# Designing a minibinder for an RNA 2',3'-cyclic phosphodiesterase

The target is RNA 2',3'-cyclic phosphodiesterase from Sediminispirochaeta.

Target sequence: MRGLAPLRRQYPTLKWIPSQNLHITLMFVGECGDDEAYSLRERFLRIDHAAHPFSITWKGIGTFPSGGPPRVLHLPVQEGSDEVRRLHGVINHTLWKEKRGGRFFPHITVARVKGKSGERQIKREMLCKLGASIQGGSVVDRIILYRSQLRQNGACYSNFGSLSLGRQDDLEEK

Starting binder: NLKKYSQEDLNELKGKVVRMLYYIADRFDGTAEELEEKFYREFDKFFDKHEELLSDEQVEELAIFFNEKRDEVIELYKRR

Modelled complex:
Amino acid sequence: MRGLAPLRRQYPTLKWIPSQNLHITLMFVGECGDDEAYSLRERFLRIDHAAHPFSITWKGIGTFPSGGPPRVLHLPVQEGSDEVRRLHGVINHTLWKEKRGGRFFPHITVARVKGKSGERQIKREMLCKLGASIQGGSVVDRIILYRSQLRQNGACYSNFGSLSLGRQDDLEEK
Amino acid sequence: NLKKYSQEDLNELKGKVVRMLYYIADRFDGTAEELEEKFYREFDKFFDKHEELLSDEQVEELAIFFNEKRDEVIELYKRR
């Protein structure tokens, strides 16, 4: 992720996501019991994945909400956004009998704003200035279902299932 | 650490956001830009009240929902 260093230096107190943990969230299931989790896992593994690997790009930095005090800093997906939305739709339809959730906005979360003091330190003018040089791209070649379990020291994430997009002659990630 | 909101809880919060935005717009006397700034202030207060019980993903979902409804209500306000 090139170009984040100036922002990290300017706002070191934000909760920055390590580069190895950066991802696009396609669906957040929320809390569910073990029976529901295994049922969802079975449906996840049966997803019709005729989808092929595709490229995504990002440029600049965005916020949630898009105005006023930000709570999340993210990289909005540029190229490949329609493909990500398509995957979201397939997952949503496969996991739920009825449409669930509102509008889906493809993005990569890079930082979270915690507490009021962090929120008040972010000036949108400076954010835009430092974020303008951010750009990059990657290939999406798999979907991973993660399971989060609460422990004494916080949530513990584990791979609960995975699906590969296309399997032949695909280039490996960098 | 803290017990997080369920999906049903999050859906209730989304409903409260919608009702808050319409309540404000119905009583507002000013420009659409001034209304939008009022929305930002009130959502920020609303968010602060619930932040500790929202998971990281729920924060994103609620904020994205607010953006969508903010735009919808602002468009209706402009047509008055």

Every structure here is a computer model, and every binding outcome is a prediction drawn from those models rather than a measurement.

## The binder's second and third helices

How does mutating the binder's alanine 63 to glutamate affect recognition of the target? Predicted recognition suffers. In the incumbent, the best design so far, Ala63 in the third helix rests against the target's Phe64 and Pro65. The mutant cannot be placed reliably, so its contacts are unknown, but a charge probably suits this nonpolar patch poorly.

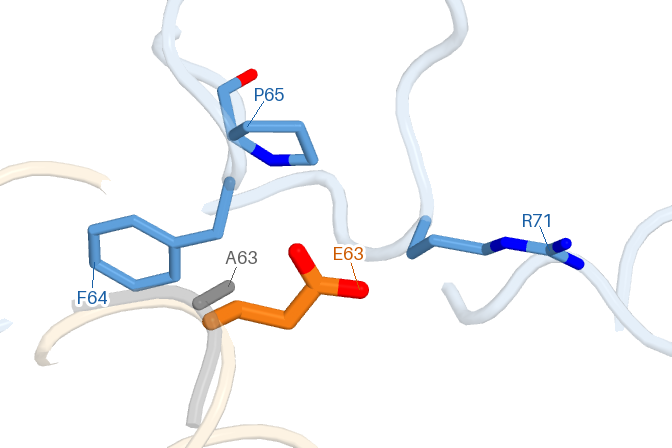
Alanine 63 to glutamate near the target's Phe64, Pro65 and Arg71, with the old side chain gray, the new one orange and target residues blue. Each close-up shows one of several predicted models, with close polar atoms joined by dashes; the text goes by what most predictions agree on, which may be fewer bonds.

Is binding worse or better with arginine 70 to lysine? Neither; it is predicted to be essentially unchanged, and the incumbent stays. Lysine drops Arg70's hydrogen bond to the target's Ser66, while the binder's Tyr40 gains one to the backbone of target Gly67. The lost bond may be dispensable, or simply offset.

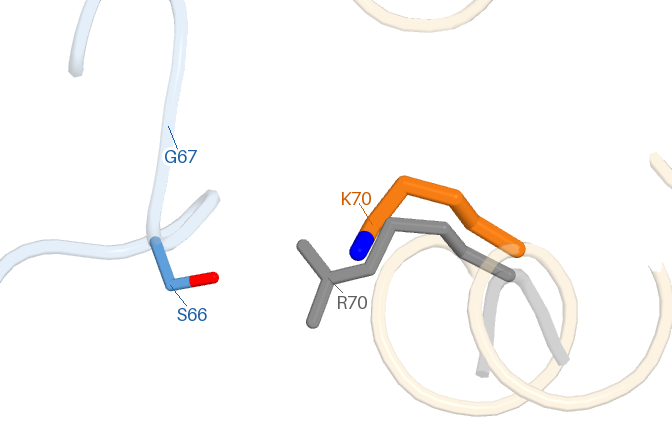
Arginine 70 to lysine, with the target's Ser66 and Gly67.

Does combining aspartate 44 to tyrosine, phenylalanine 47 to glutamate and aspartate 56 to glutamate reduce binding? Yes, the model says it does. In the second helix, Tyr44 leaves the target's Pro69 and Arg71 for Lys116. Glu47 gains a salt bridge to Arg71, but the binder's Asp48 loses its own. In the third helix, Glu56 keeps the bridge to target Lys15 but not those to Arg112 and Lys114. Acid placement seems to matter, though no mutation can be blamed alone.

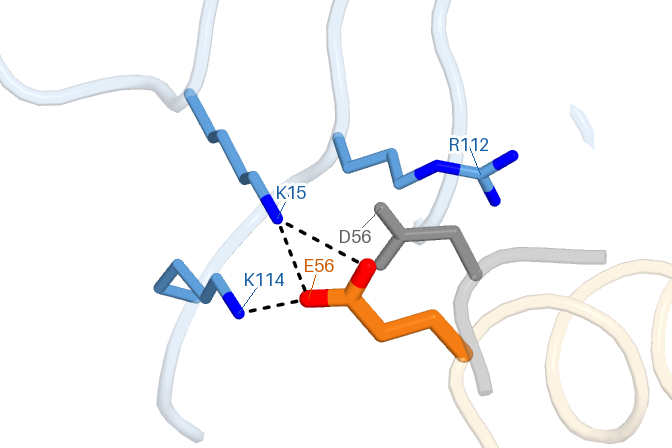
Aspartate 56 to glutamate, with the target's Lys15, Arg112 and Lys114.

## The face around the target's Phe64

What does glutamate 60 to histidine do to recognition? Recognition is expected to suffer. The binder's Glu60 touches the target's Val72, hydrogen bonds to His107 and Thr109, and pairs with Arg112. The mutant has no dependable modelled position; perhaps a rigid ring fits badly among these residues.

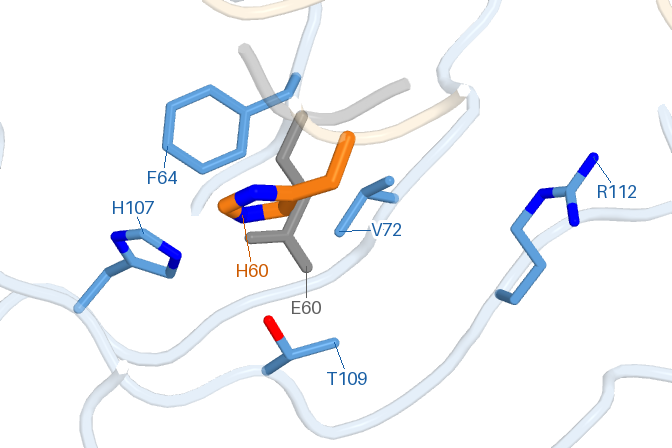
Glutamate 60 to histidine, with the target's Phe64, Val72, His107, Thr109 and Arg112.

Is binding worse or better with glutamate 57 to asparagine, glutamate 60 to tyrosine and alanine 63 to threonine? Far worse, by prediction. The step alters Glu57, which lies against the target's Phe28, along with both central positions already tried. Again the binder's placement is uncertain. Another ring at 60 is a plausible culprit, but the other mutations may share the blame.

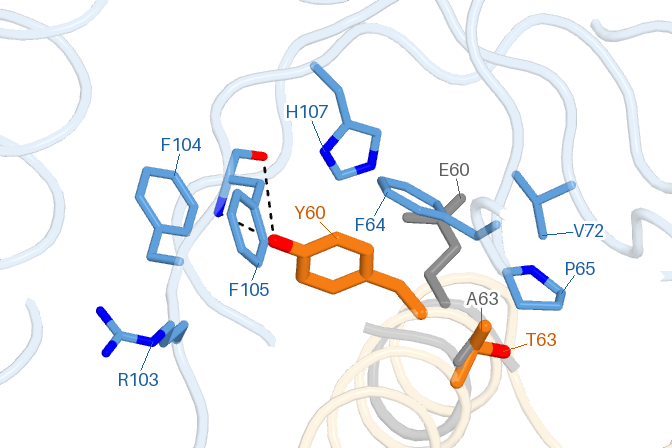
Glutamate 60 to tyrosine and alanine 63 to threonine, with target residues including Phe64, Pro65, Val72 and His107.

Does asparagine 67 to aspartate reduce binding? No, it increases predicted binding, and this design becomes the incumbent. Like Asn67, the binder's Asp67 touches the target's Pro65 and hydrogen bonds to the backbone of Ser66. It also nestles against Ser66 and bonds to its side chain. A carboxylate accepts hydrogen bonds well, which probably explains the gain.

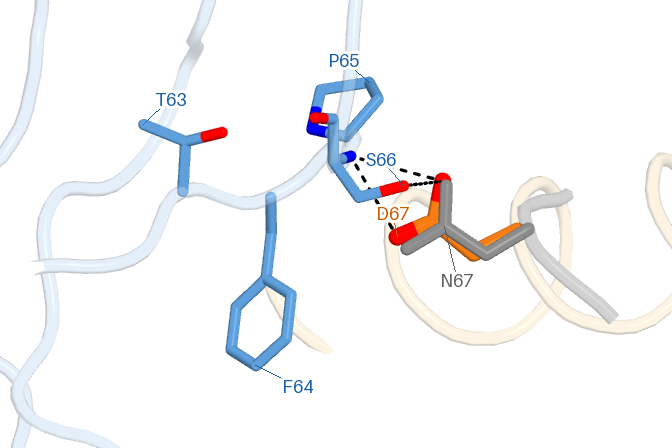
Asparagine 67 to aspartate, with the target's Thr63, Phe64, Pro65 and Ser66.

How is recognition affected by glutamine 7 to asparagine, glutamate 60 to threonine, glutamate 61 to glutamine and alanine 63 to leucine? Predicted recognition improves, and all four are carried forward. Position 7, in the first helix, moves from grazing the target's Arg100 to meeting Gly30 and bonding to the Glu31 backbone. Gln61 sits more fully on target Phe28. Thr60 trades glutamate's polar network for contact with target Phe64, while Leu63 keeps alanine's partners and also reaches target Arg71 and Val72. Better nonpolar packing may outweigh the contacts lost at 60 and by the binder's Asp56, though the credit is shared.

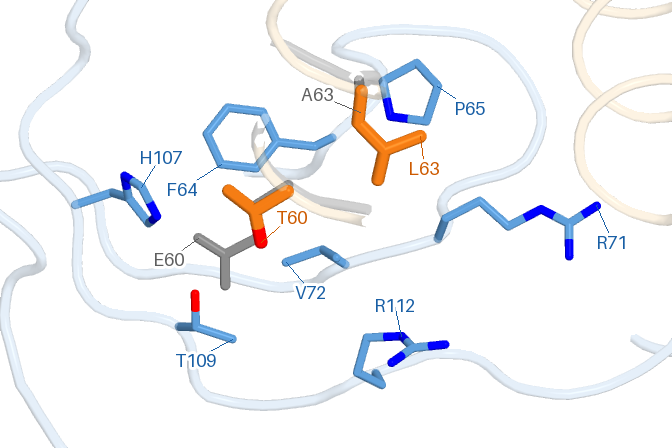
Glutamate 60 to threonine and alanine 63 to leucine, with target residues including Phe64, Pro65, Arg71, Val72 and Arg112.

## Around the target's Arg71 and Phe28

Is binding worse or better with aspartate 44 to leucine, valine 59 to alanine and phenylalanine 66 to arginine? Worse, in the model. Leu44 lies against the target's Pro65, Pro69 and Arg71 but cannot form aspartate's salt bridge, and the binder's Glu51 loses its Arg71 bridge too. Ala59 lets go of target Arg112, and Arg66 only brushes the proline that Phe66 covered. Lost charge pairing and lost aromatic packing could both contribute.

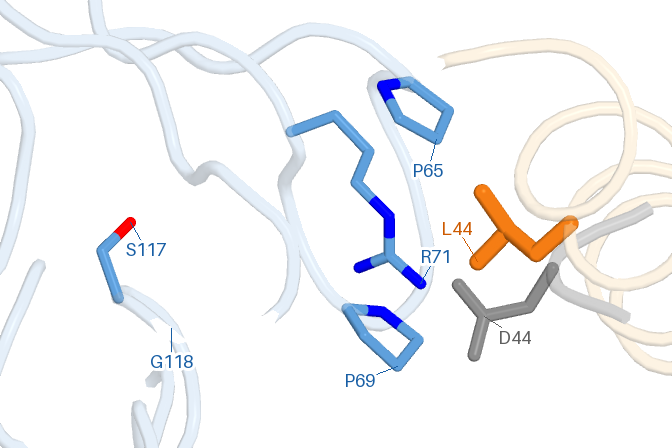
Aspartate 44 to leucine, with the target's Pro65, Pro69, Arg71, Ser117 and Gly118.

Does combining serine 6 to threonine, leucine 10 to phenylalanine and glutamine 58 to arginine reduce binding? No, computed binding increases, giving a new incumbent. Thr6, in a loop, makes fuller contact with the target's Glu31. Arg58 lies on target Phe28 as glutamine did, and position 10 has no lasting target contact either way. The binder's Asp56 regains contacts with target Arg112 and Lys114, while Glu51 and Val59 lose their hold on Arg112. These mixed shifts do not single out a cause.

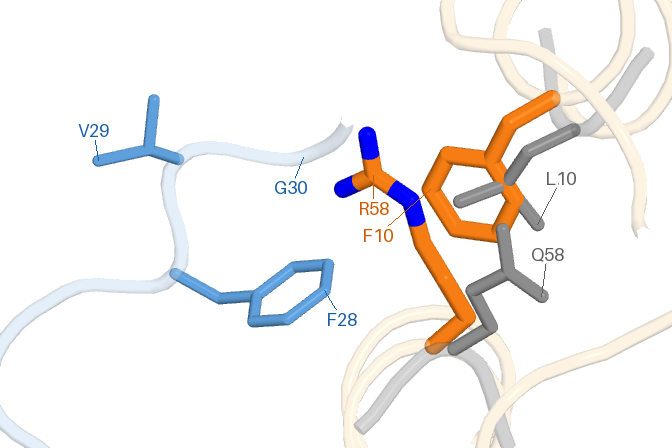
Glutamine 58 to arginine and leucine 10 to phenylalanine, with the target's Phe28, Val29 and Gly30.

What happens to recognition with aspartate 44 to glycine, glutamine 61 to glutamate and glutamate 68 to asparagine? It is predicted to suffer. Gly44 gives up the target's Pro69 and the Arg71 salt bridge, and Glu61 only skims target Phe28. Asn68 keeps the bond to the backbone of target Arg103 but loses Gly102. Weaker pairing with Arg71 may matter again, and glycine also tends to loosen helices.

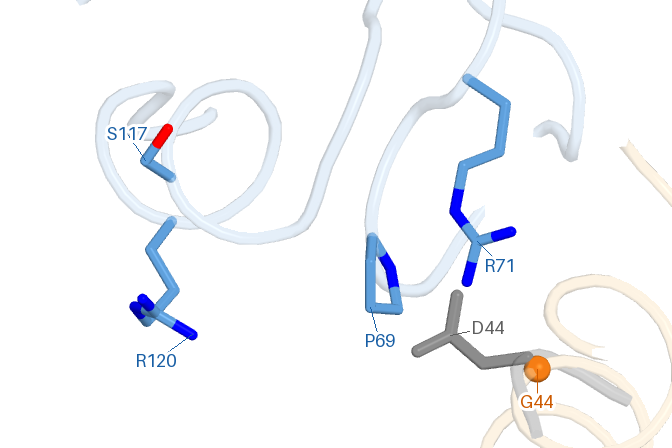
Aspartate 44 to glycine, with the target's Pro69, Arg71, Ser117 and Arg120.

Is binding worse or better with phenylalanine 43 to isoleucine, glutamate 57 to threonine and isoleucine 64 to glycine? The prediction is far worse. Ile43 loses the target's Pro65, and Gly64 all but abandons the target's Phe64 and Arg103. Thr57 still touches target Phe28 but loses Thr25 and a salt bridge to Arg112. The binder's Leu63 also slips off target Val72, suggesting that the nonpolar centre has been hollowed out.

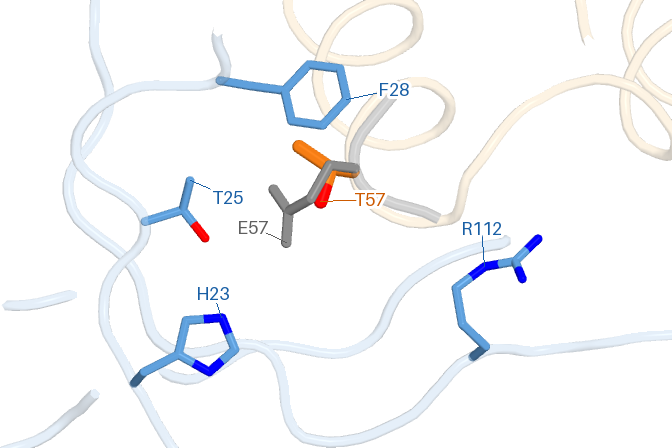
Glutamate 57 to threonine, with the target's His23, Thr25, Phe28 and Arg112.

Does combining asparagine 7 to glycine, aspartate 44 to methionine and aspartate 48 to glycine reduce binding? Yes, predicted binding falls sharply. Gly7 releases the target's Gly30 and Glu31. Met44 touches target Pro65, Pro69 and Arg71, but neither it nor Gly48 can pair with the arginine's charge. As with leucine, nonpolar contact at 44 seems a poor substitute for an acid, although the new glycines could also weaken their helices.

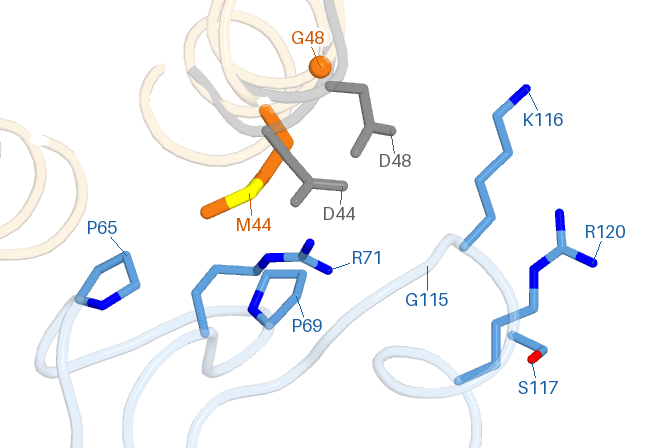
Aspartate 44 to methionine and aspartate 48 to glycine, with target residues including Pro65, Pro69 and Arg71.

How does recognition respond to glutamate 51 to leucine, threonine 60 to serine and glutamate 68 to valine? It suffers badly in the model. Leu51 forfeits a salt bridge to the target's Arg71. Ser60 keeps a hydrogen bond to target Arg112 that threonine makes in the incumbent, but, lacking the methyl group, loses target Phe64. Val68 touches target Arg103 and Phe105 without the backbone bond. Any of these losses could contribute.

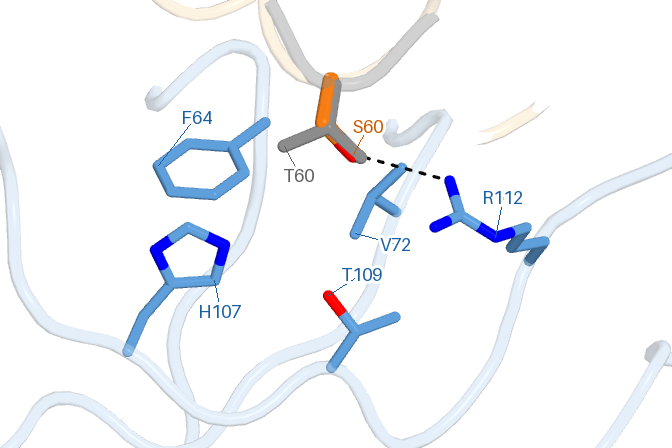
Threonine 60 to serine, with the target's Phe64, Val72, His107, Thr109 and Arg112.

## The edges of the interface

Is binding worse or better with asparagine 11 to glutamate? Neither; predicted binding is about the same, so the incumbent stays. Neither side chain at this first-helix position holds on to the target, which probably explains the indifference. A new hydrogen bond from the binder's Asp44 to target Ser117 brings no clear benefit.

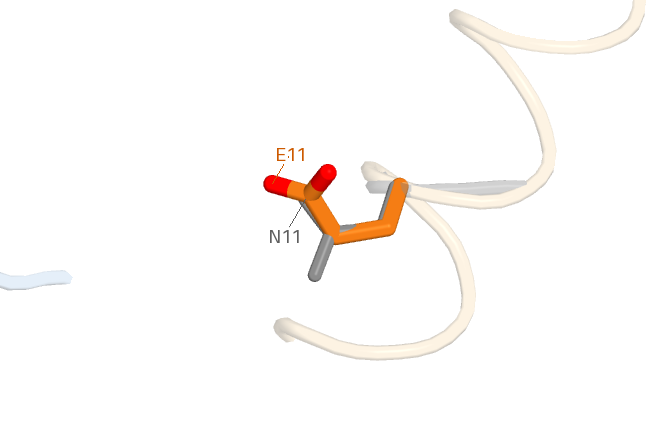
Asparagine 11 to glutamate, with no target residue close enough to be drawn.

Does combining threonine 6 to serine, serine 55 to threonine and arginine 58 to lysine reduce binding? No, computed binding holds, and the incumbent is kept. Ser6 eases away from the target's Glu31. Thr55, in the loop before the third helix, grazes target Phe28 as serine did, and Lys58 lies on that ring like arginine. The binder's Glu57 loses target Thr25, so that contact appears expendable.

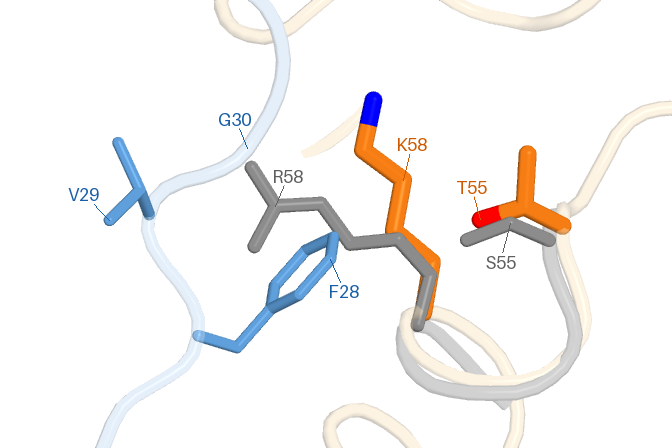
Arginine 58 to lysine and serine 55 to threonine, with the target's Phe28, Val29 and Gly30.

What is the effect on recognition of leucine 2 to proline, aspartate 9 to glutamate and valine 59 to glutamine? Predicted recognition improves, and this becomes the incumbent. Positions 2 and 9 make no consistent target contact before or after. Val59 only brushed the target's Val72 and Arg112, whereas the longer, polar Gln59 hydrogen bonds to Lys114. The binder's Asn7 adds a bond to target Glu31 as Thr6 withdraws, and Tyr40 reaches target Pro65. Gln59 is a plausible contributor, but is not tested alone.

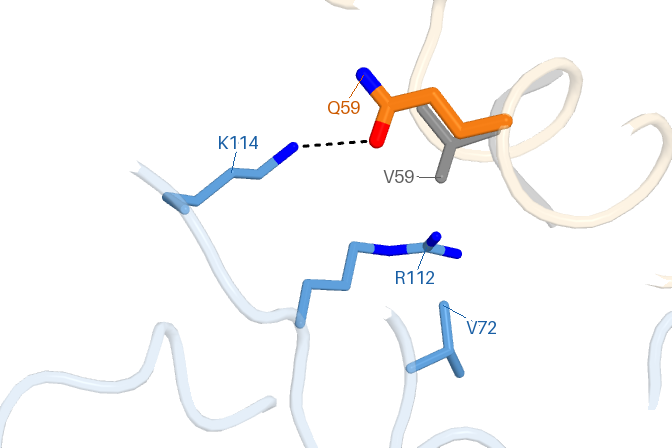
Valine 59 to glutamine, with the target's Val72, Arg112 and Lys114.

Is binding worse or better with lysine 16 to glutamate, glutamate 33 to aspartate and serine 55 to proline? Neither; the prediction hardly moves, and the incumbent stays. Positions 16 and 33 remain out of steady contact, while Pro55 settles more closely than serine on the target's Phe28. The binder's Asn7 gains a bond to the backbone of target Val29 and Tyr40 loses target Pro65, changes that may cancel.

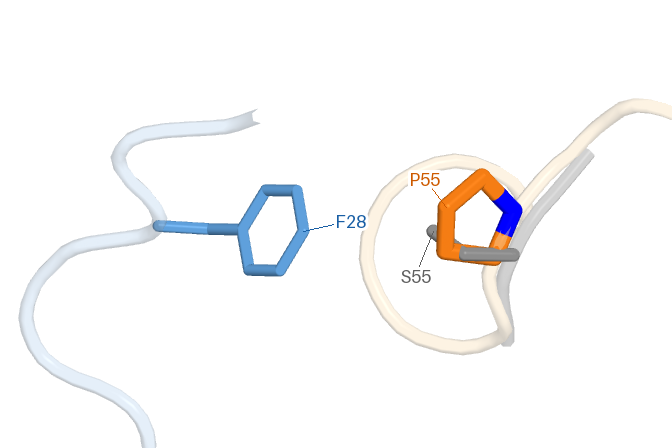
Serine 55 to proline, with the target's Phe28.

Does combining aspartate 48 to serine, serine 55 to proline and glutamate 68 to lysine reduce binding? Yes, modelled binding drops steeply. Ser48 loses the salt bridge to the target's Arg71, and Lys68 replaces a bond to the backbone of target Arg103 with a positive charge beside that arginine. The binder shifts, its Glu72 pairing with Arg103 while its Asn7 loses contacts with target Glu31. Pro55 again sits on target Phe28 and was tolerated in the previous step, so the charge changes are the likelier cause.

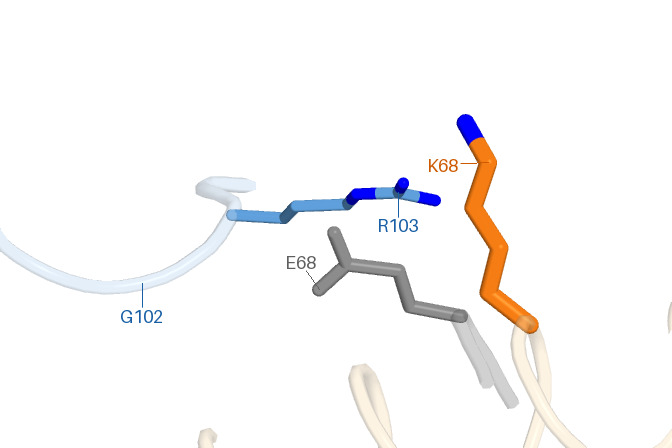
Glutamate 68 to lysine, with the target's Gly102 and Arg103.

## What this target wants from a binder

The best design is the incumbent that acquired Pro2, Glu9 and Gln59. It also carries Thr6, Asn7, Phe10, Arg58, Thr60, Gln61, Leu63 and Asp67 from earlier steps. Its interface is modelled with confidence, and its predicted binding is far better than the starting binder's.

Final binder: NPKKYTNEEFNELKGKVVRMLYYIADRFDGTAEELEEKFYREFDKFFDKHEELLSDERQTQLLIFFDEKRDEVIELYKRR

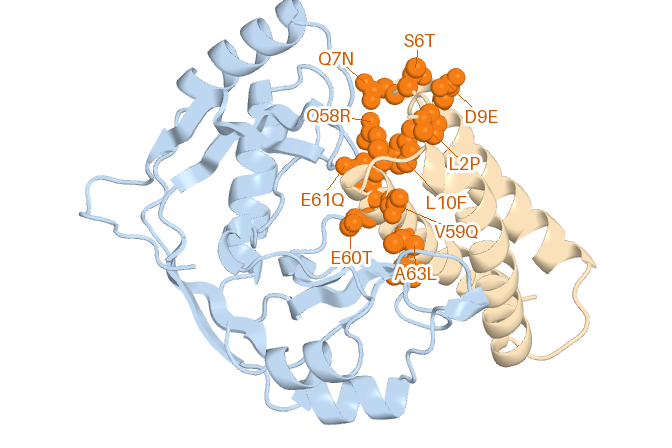
The final complex, with the target pale blue, the binder pale orange and side chains that differ from the start as orange spheres.

The predictions favor a closely packed, largely nonpolar centre over the target's Phe64, Pro65 and Val72. The binder supplies it with aromatic Tyr40, Phe43 and Phe66, aliphatic Leu63 and Ile64, and compact Thr60.

Around that centre, they favor acids facing the target's basic residues. The binder's Asp44, Asp48 and Glu51 surround Arg71, its Asp56 meets Lys15, Arg112 and Lys114, and its Glu68 and Asp71 face Arg103. Hydrogen bonding groups complete the rim: Asn7 at target Glu31, Gln59 at target Lys114, and Asp67 at target Ser66, the only improvement isolated to one mutation.

The models disfavor a ring at binder position 60, an acid at 63, a positive charge at 68, glycine at contact positions, and removing the acids around target Arg71. Much of this rests on combined mutations, so it is firmer as a pattern than for any single residue. Binder positions 11, 16, 33 and 55 appear more forgiving, as does lysine in place of arginine at 58 or 70.